# Nanobody substitutions against a collagen triple helix repeat-containing protein

The target was a collagen triple helix repeat-containing protein from Bacillaceae: MSDSHGSKGSKGSKGSKGSKGSEDCCNCVEGMAEKLEQFKGFYAYIYEEGNKALAQGAIRNVKDNSVLHLERVTKTVFLPGGGLFSNVFTDLYISICSITEFAPLFPVDSVSAEEITNMQNEMQKKLNETRVR

The starting nanobody, numbered sequentially like the target, was: QVQLVESGGGLVQAGGSLRLSCAASGFTFSNYTMHWYRQAPGKEREWVAAIRSNGSKTHYADSVKGRFTISRDNAKNTVYLQMNSLKPEDTAVYYCNVPLFTKSGILENYWGQGTQVTVSA

Here is the predicted structure of the unmutated complex.
């Protein structure tokens, strides 16, 4: 797994809204759900929809092999011009079908909640200061 | 700029001990949790241990609990990994790590070059 999240190249994920239901895309979901469950309690990078978005948060659980629940989340959207936009969430629910890859990092309990919150607040402050608004 | 430099690896017989060190610079070391990871040949990098910024709490992967001890010296900006009762399956490159937010707003892992630990049967 790459440690860098620089330009992932436009591994042009074919439209994530492809022919849902013509092939059972839920079969690929079972393998991803199993892997995510193995890292319950880990802070992780979760990339979505051909790496158009990155969610960074703690894996809380996987519901019905279809929905990933993350806590303490920073979600970043990569914009077509090379910019980005980030928001923080206490809880985020992600369709596992939309996940293209994930990378577990560390057990969330190994880092204090304050440390994570401080990093998120500093990131949000920097993004707000650099926006043209 | 963040720099992490590991040292103390080497060849040791099963049952032996080694102490790894990681010298850190380029960030306020005393504010952050420090981690050790390892990567055996042909395997994914795996998390091994962590120590909170004030040294008050430590956490370990199940495979090393009771054998490895992580510690830190904030005055020297150094984190240590004392490895006892070493087994051949502990053979790996060991990496020091700190995750920090970058200017891009993404939490980014910073790694050292790694130090090789080889445990012979």
């Amino acid at each position: 797994m790459s440690d860098s999240h620089g330009s992932k190249g436009s591994k042009g994920s074919k439209g994530s809204k492809g022919s849902k239901g013509s092939e059972d895309c839920c079969n690929c979901v079972e393998g991803m759900a199993e892997k995510l469950e193995q890292f319950k309690g880990f802070y992780a990078y979760i990339y979505e929809e051909g790496n158009k978005a990155l969610a960074q948060g703690a894996i809380r659980n996987v519901k019905d092999n279809s929905v990933l629940h993350l806590e303490r989340v920073t979600k970043t959207v990569f914009l077509p011009g090379g910019g980005l936009f980030s928001n923080v969430f206490t809880d985020l629910y992600i369709s596992i079908c939309s996940i293209t890859e994930f990378a577990p990092l560390f057990p969330v309990d190994s880092v204090s909640a304050e440390e994570i919150t401080n990093m998120q607040n500093e990131m949000q402050k920097k993004l707000n200061e650099t926006r043209v608004r | 700029q963040v720099q992490l430099v590991e040292s103390g690896g080497g060849l040791v017989q099963a049952g032996g001990s080694l102490r790894l060190s990681c010298a850190a610079s380029g960030f306020t070391f005393s504010n952050y949790t420090m981690h050790w990871y390892r990567q055996a040949p042909g395997k994914e990098r795996e998390w091994v241990a962590a120590i909170r910024s004030n040294g008050s709490k430590t956490h370990y992967a199940d495979s090393v609990k009771g054998r490895f001890t992580i510690s830190r010296d904030n005055a020297k900006n150094t984190v240590y990994l004392q490895m006892n009762s070493l087994k051949p399956e502990d053979t790996a490159v060991y990496y020091c790590n700190v995750p920090l937010f970058t200017k891009s707003g993404i939490l980014e892992n910073y790694w050292g070059q790694g130090t090789q630990v080889t445990v012979s049967a």

All structures and binding outcomes here were computed by a structure prediction model, not measured in an assay.

## R52Q + H59Y + S104Q + N109Y

In the binder's CDR2, R52 hydrogen-bonded to the backbone of target D109 and S110, and H59 to that of D109. In CDR3, S104 and N109 only grazed the target. Predicted binding was sharply reduced, and no reliable complex emerged. Disturbing both CDR2 hydrogen-bond donors was a plausible cause.

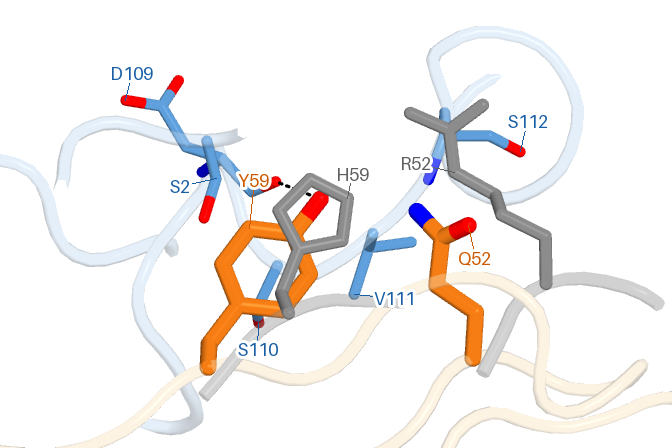
R52Q and H59Y beside target D109 to S112, with old side chains gray, new ones orange and target residues blue. Dashes in these pictures mark polar contacts in a single prediction; the text goes by what most predictions agree on, which may be fewer bonds.

## R52K + G105N + E108S + N109Y

Binder R52 also lay against target S110, V111 and S112, while the other three residues made glancing contacts. The modelled interaction got much weaker, with no dependable pose. Lysine keeps arginine's charge but lacks its flat, multi-donor tip, which may have mattered.

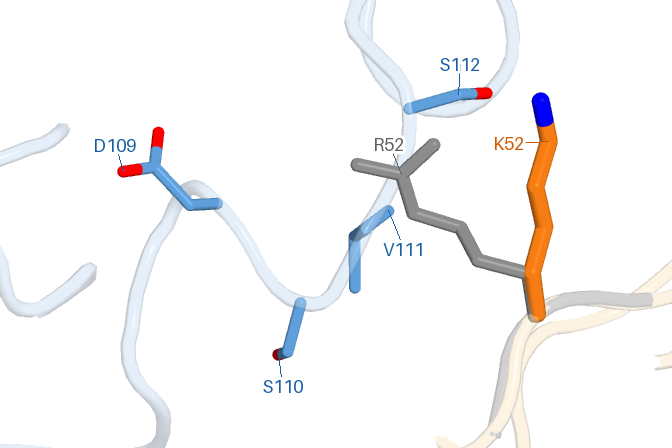
R52K laid onto the earlier design's pose, with target D109 to S112.

## N31S + L100M + F101L + N109Q

Of these binder residues, only F101 had substantial contacts, resting on target M119 and M123. Predicted binding fell steeply, and the binder could not be placed reliably. Leucine may have fitted the methionines poorly, though nothing isolated that substitution.

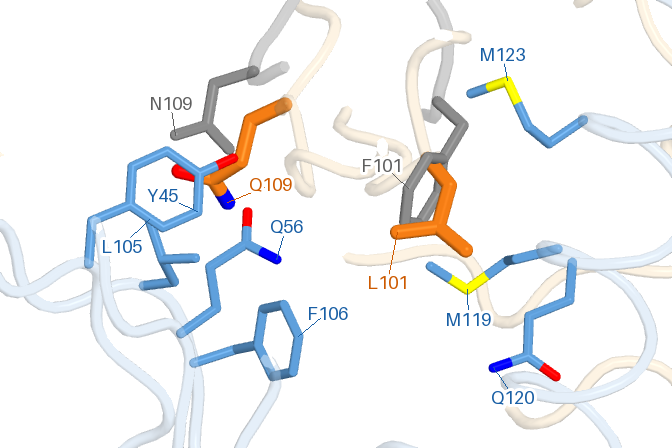
F101L and N109Q with target Y45, L105, F106, M119 and M123.

## T33H + H35R + S104I + G105I

In CDR1, T33 hydrogen-bonded to target E115 and touched V111, and H35 leaned on target F106. Binder S104 and G105 made little contact. The modelled interaction weakened greatly, leaving the pose uncertain. Four larger side chains may have crowded the interface.

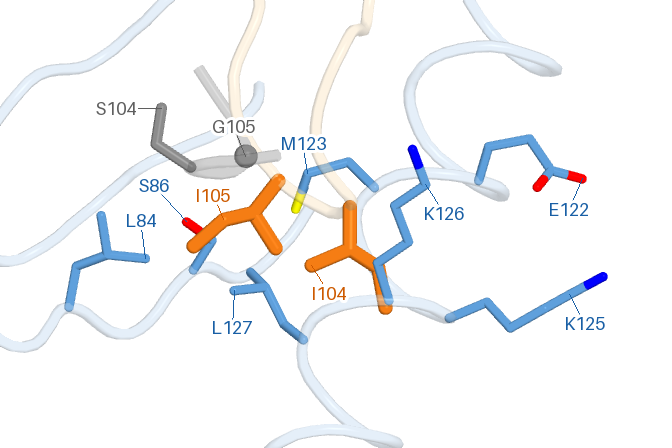
G105I and S104I laid onto the earlier design's pose, with target L84, M123, K126 and L127.

## F101V + T102S + K103D

Binder F101 sat on target M119 and M123, while T102 and K103 had no lasting contacts. Predicted binding improved greatly, and this design became the baseline.

The pose shifted. V101 kept both methionines and added target E122, D103 formed a salt bridge with target K126, and framework E44 formed another with target K35. A compact valine and a charge reversal near a lysine probably suited this helical surface, although their contributions could not be separated.

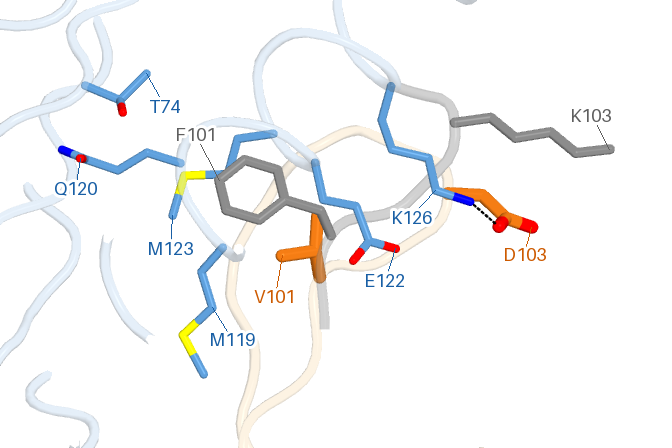
F101V and K103D with target M119, E122, M123 and K126.

## R52V + H59Q + P99K + S104A

Binder R52 and H59 still held the target's D109 backbone, P99 touched target F106, and S104 was peripheral. Predicted binding dropped far below the baseline, without a credible pose. Valine cannot replace arginine's side-chain hydrogen bonds, and lysine likely suited the nonpolar F106 poorly.

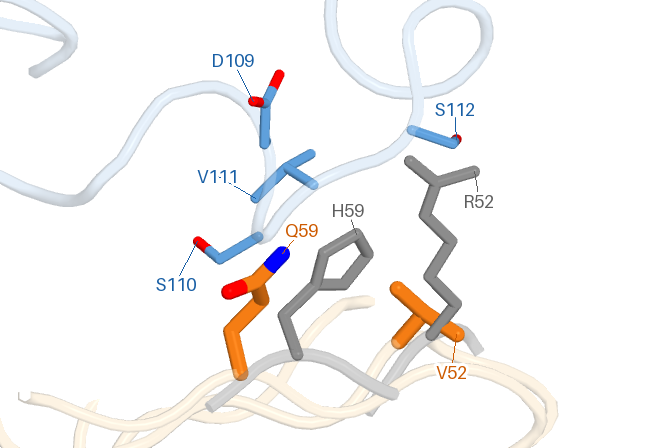
R52V and H59Q with target D109 to S112.

## V101Y + G105Y + L107F

Binder V101 contacted target M119, E122 and M123, and L107 nestled among target Y43, L105, F106 and both methionines. The backbones of G105 and L107 hydrogen-bonded to target Q56. The modelled interaction became much weaker.

Y101 gained a hydrogen bond to target T74 and Y105 one to T130, but the pose moved, and both Q56 bonds and the binder's E44 salt bridge disappeared. Three new rings may have been too bulky together.

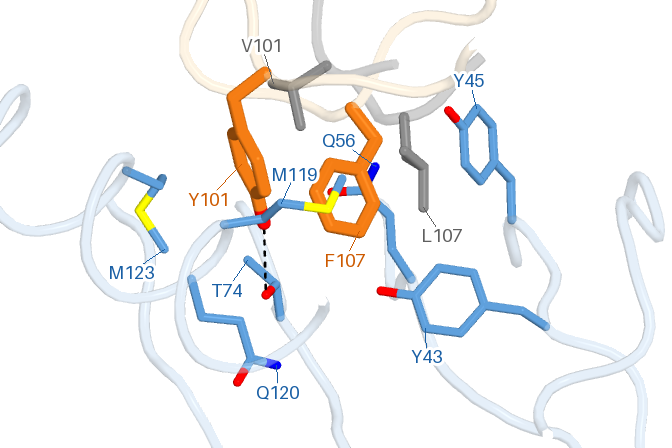
L107F and V101Y with target Y43, Y45, Q56, T74 and M119.

## V101L + D103S + S104Y

Binder V101 rested on the target's methionines, D103 paired with target K126, and S104 skimmed L127 and T130. Predicted binding was greatly reduced. L101 lost M119, S103 could not form the salt bridge, and Y104 found little to touch. Contacts seem to have been given up for little return.

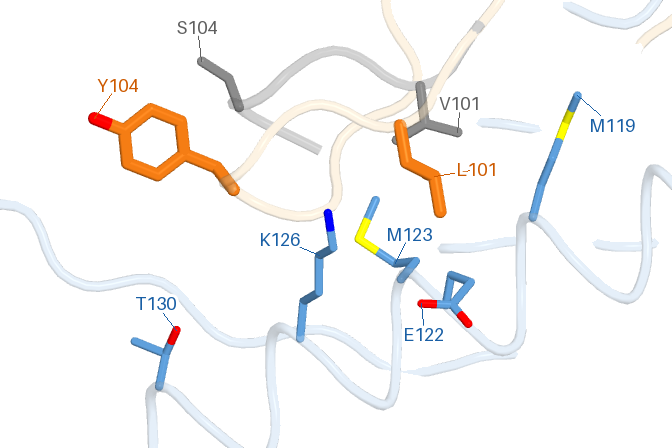
V101L and S104Y with target M119, E122, M123, K126 and T130.

## N31S + P99L + G105R + N109Q

Binder N31 brushed target E115, P99 touched F106, G105 hydrogen-bonded to Q56, and N109 to the target's L105 backbone. The modelled interaction got stronger, making this the new baseline.

In a shifted pose, L99 reached target Y43, F106 and M119. R105 lay along target K126, L127 and T130, hydrogen-bonding to T130. Q109 bonded through its backbone to target Y45, and binder Y32 gained a hydrogen bond to E122. Broader packing apparently outweighed the loss of the binder's E44 and D103 salt bridges.

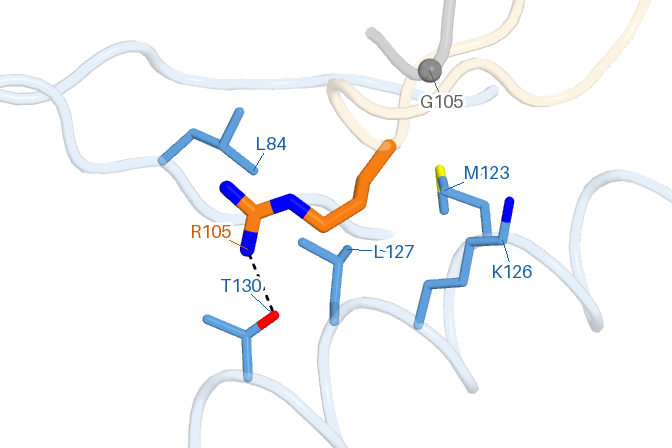
G105R with target L84, M123, K126, L127 and T130.

## H35M + L99W + S102D

Binder H35 and L99 shared target F106, and S102 grazed K126. Predicted binding suffered a large drop. M35 and W99 kept F106, but W99 traded target Y43 and M119 for Y45 and L105. Although D102 bonded through its backbone to K126, binder Y32, R105 and Q109 each lost a hydrogen bond, suggesting that tryptophan's bulk disturbed the fit.

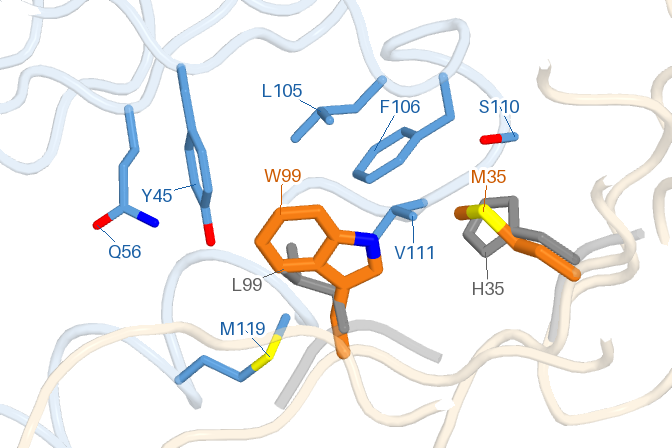
L99W and H35M with target Y45, L105, F106 and M119.

## T33R + R52K + L99F + L107F

Binder T33 bonded to target E115 and R52 to the D109 backbone, while both leucines touched M119. The modelled interaction was far weaker. R33 made a salt bridge with E115 and both phenylalanines packed extensively, but K52 lost the D109 bond and F107 lost a backbone bond to target Q56. The added contacts perhaps could not replace those precisely directed bonds.

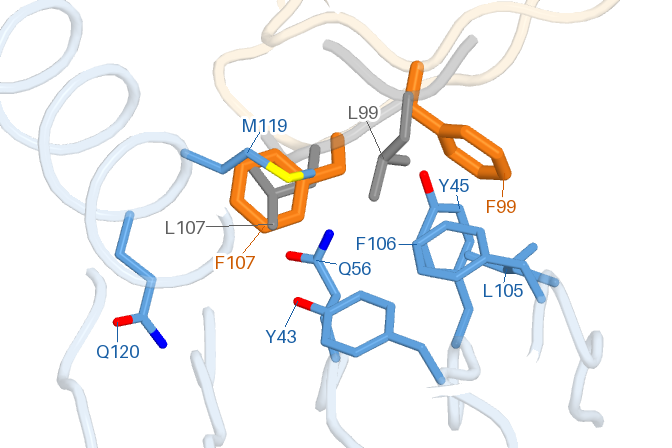
L107F and L99F with target Y43, Q56, L105, F106 and M119.

## Y32R + T33V + V101Y + S102R

Binder Y32 and T33 hydrogen-bonded to target E122 and E115 respectively, V101 packed against the methionines, and S102 lay near K126. Predicted binding was heavily reduced, and no trustworthy pose remained. Possible causes included losing T33's hydroxyl and putting a positive charge near K126.

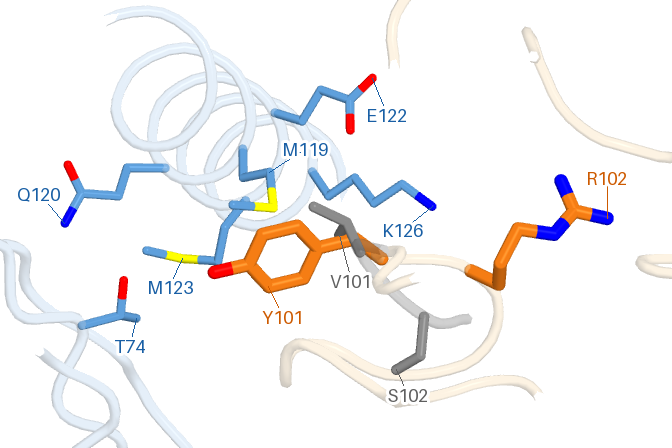
V101Y and S102R with target M119, E122, M123 and K126.

## A50S + R105G + L107P

Binder A50 skimmed target S110, R105 ran along K126, L127 and T130, and L107 backbone-bonded to Y45 and Q56. The modelled interaction got weaker. P107 preserved leucine's contacts and S50 added little, whereas G105 only grazed the helix and binder Y32 lost M119 and E122. Removing the arginine was the likeliest cost.

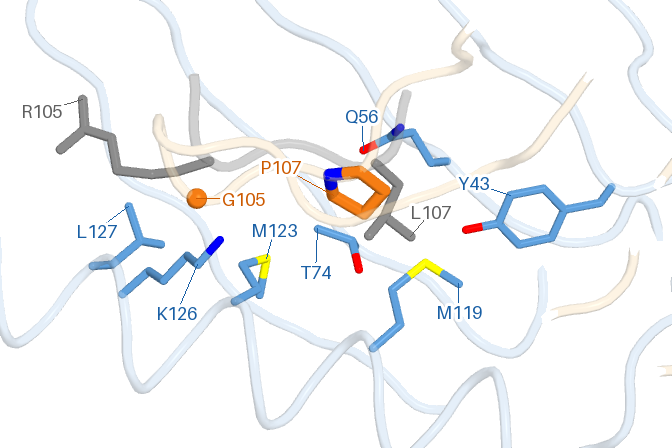
L107P and R105G with target Q56, M119, M123, K126 and L127.

## Y32L + T33R + R52K + L107I

These binder residues hydrogen-bonded, in order, to target E122, E115, D109, and Y45 and Q56. Predicted binding fell a long way, with no convincing complex. Disturbing so many anchors at once may have been too much, and no single cause could be identified.

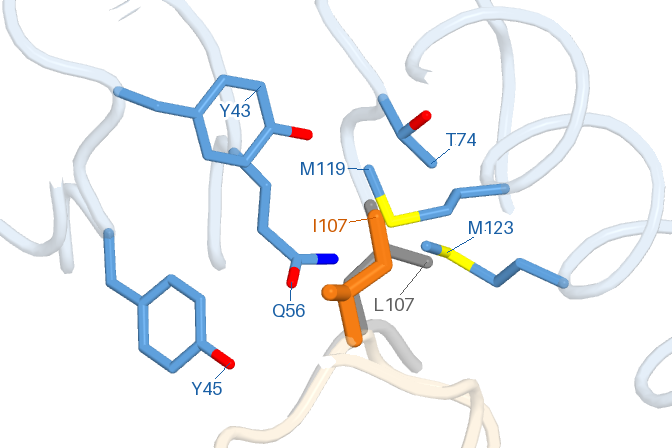
L107I with target Y43, Y45, Q56 and M119.

## L99P + S104G + R105G + I106L

Binder L99 spanned target Y43, F106 and M119, and R105 lay along the helix. S104 brushed target L84, and I106 touched T76. Predicted binding was reduced. L106 kept T76, but P99 retained only F106 and G105 made little contact. The binder's D103 salt bridge returned without making up the difference, supporting the value of L99 and R105.

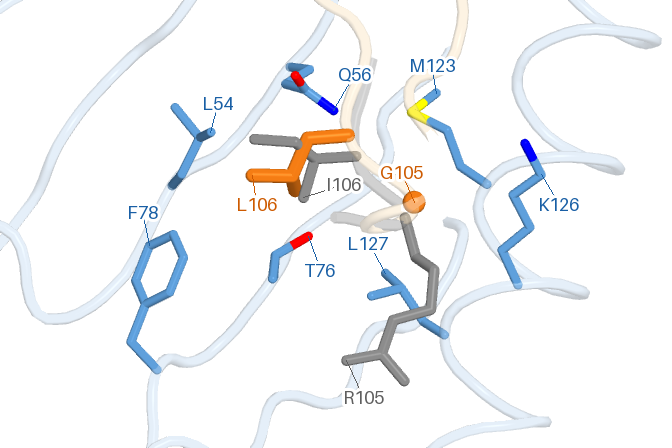
R105G and I106L with target T76, M123, K126 and L127.

## H35M + L100Y + L107Y + Q109F

Binder H35 touched target F106 and L100 grazed M119. L107 and Q109 both backbone-bonded to target Y45, and L107 also to Q56. The modelled interaction weakened markedly. M35 and F109 packed on F106, but Y100 and Y107 scarcely met the target, and all those backbone bonds vanished. The larger rings probably pulled CDR3 out of register.

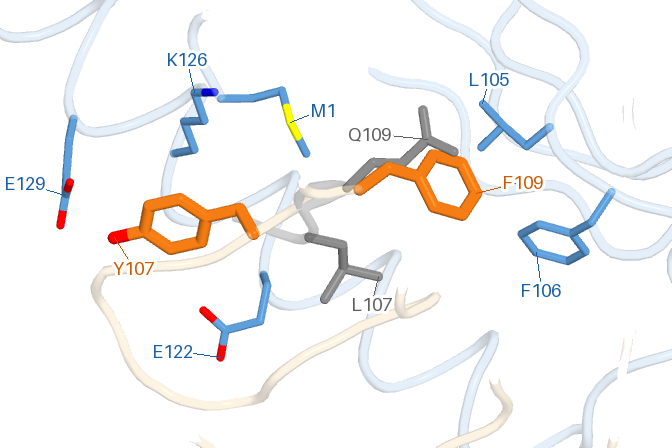
L107Y and Q109F, with the old binder laid onto the new pose, beside target L105, F106, E122 and K126.

## Y32R + T33S + H59K + E108W

Binder Y32 bonded to target E122, T33 to E115 and H59 to D109. T33 also touched V111, and E108 brushed Y45. Predicted binding declined. R32 and K59 formed salt bridges with E122 and D109, and W108 packed on Y45, while S33 kept E115 but lost V111. Apart from that lost packing, the contacts did not explain the decline.

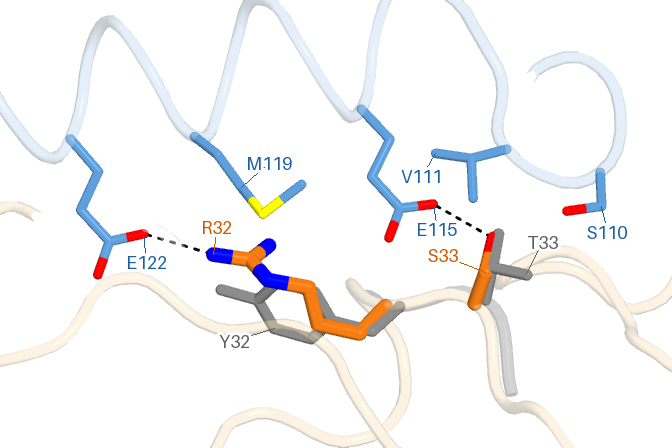
T33S and Y32R with target V111, E115, M119 and E122.

## The final design

The best design carried F101V + T102S + K103D and N31S + P99L + G105R + N109Q. Its interface was confidently modelled, and its predicted binding was greatly improved over the start.

Final sequence: QVQLVESGGGLVQAGGSLRLSCAASGFTFSSYTMHWYRQAPGKEREWVAAIRSNGSKTHYADSVKGRFTISRDNAKNTVYLQMNSLKPEDTAVYYCNVLLVSDSRILEQYWGQGTQVTVSA

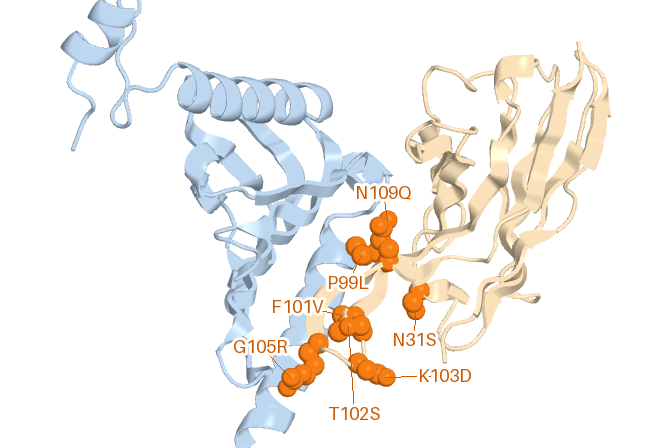
The final complex, with the target pale blue, the binder pale orange and side chains differing from the start as orange spheres.

## What this target wants

Because substitutions always came in groups, each preference is an inference. In CDR3, the predictions favored modest aliphatic side chains: L99 against target Y43, F106 and M119, V101 against M119 and M123, and L107 against Q56 and M119. They also favored a long, hydrogen-bonding arginine at binder position 105, reaching target K126, L127 and T130, and backbone bonds from binder L107 and Q109 to the target's Y45 and Q56.

Elsewhere, they favored keeping the binder's hydroxyl-bearing Y32 and T33 for target E122 and E115, and the donors R52 and H59 for the target's D109 backbone. Binder H35, Y37 and W47 supplied rings against target L105, F106 and P107.

The predictions argued against replacing binder R52, even with lysine, and against introducing aromatic bulk at binder positions 99, 101 or 107. Extra salt bridges were no guarantee of better predicted binding, which tracked more closely with snug packing and intact hydrogen bonds.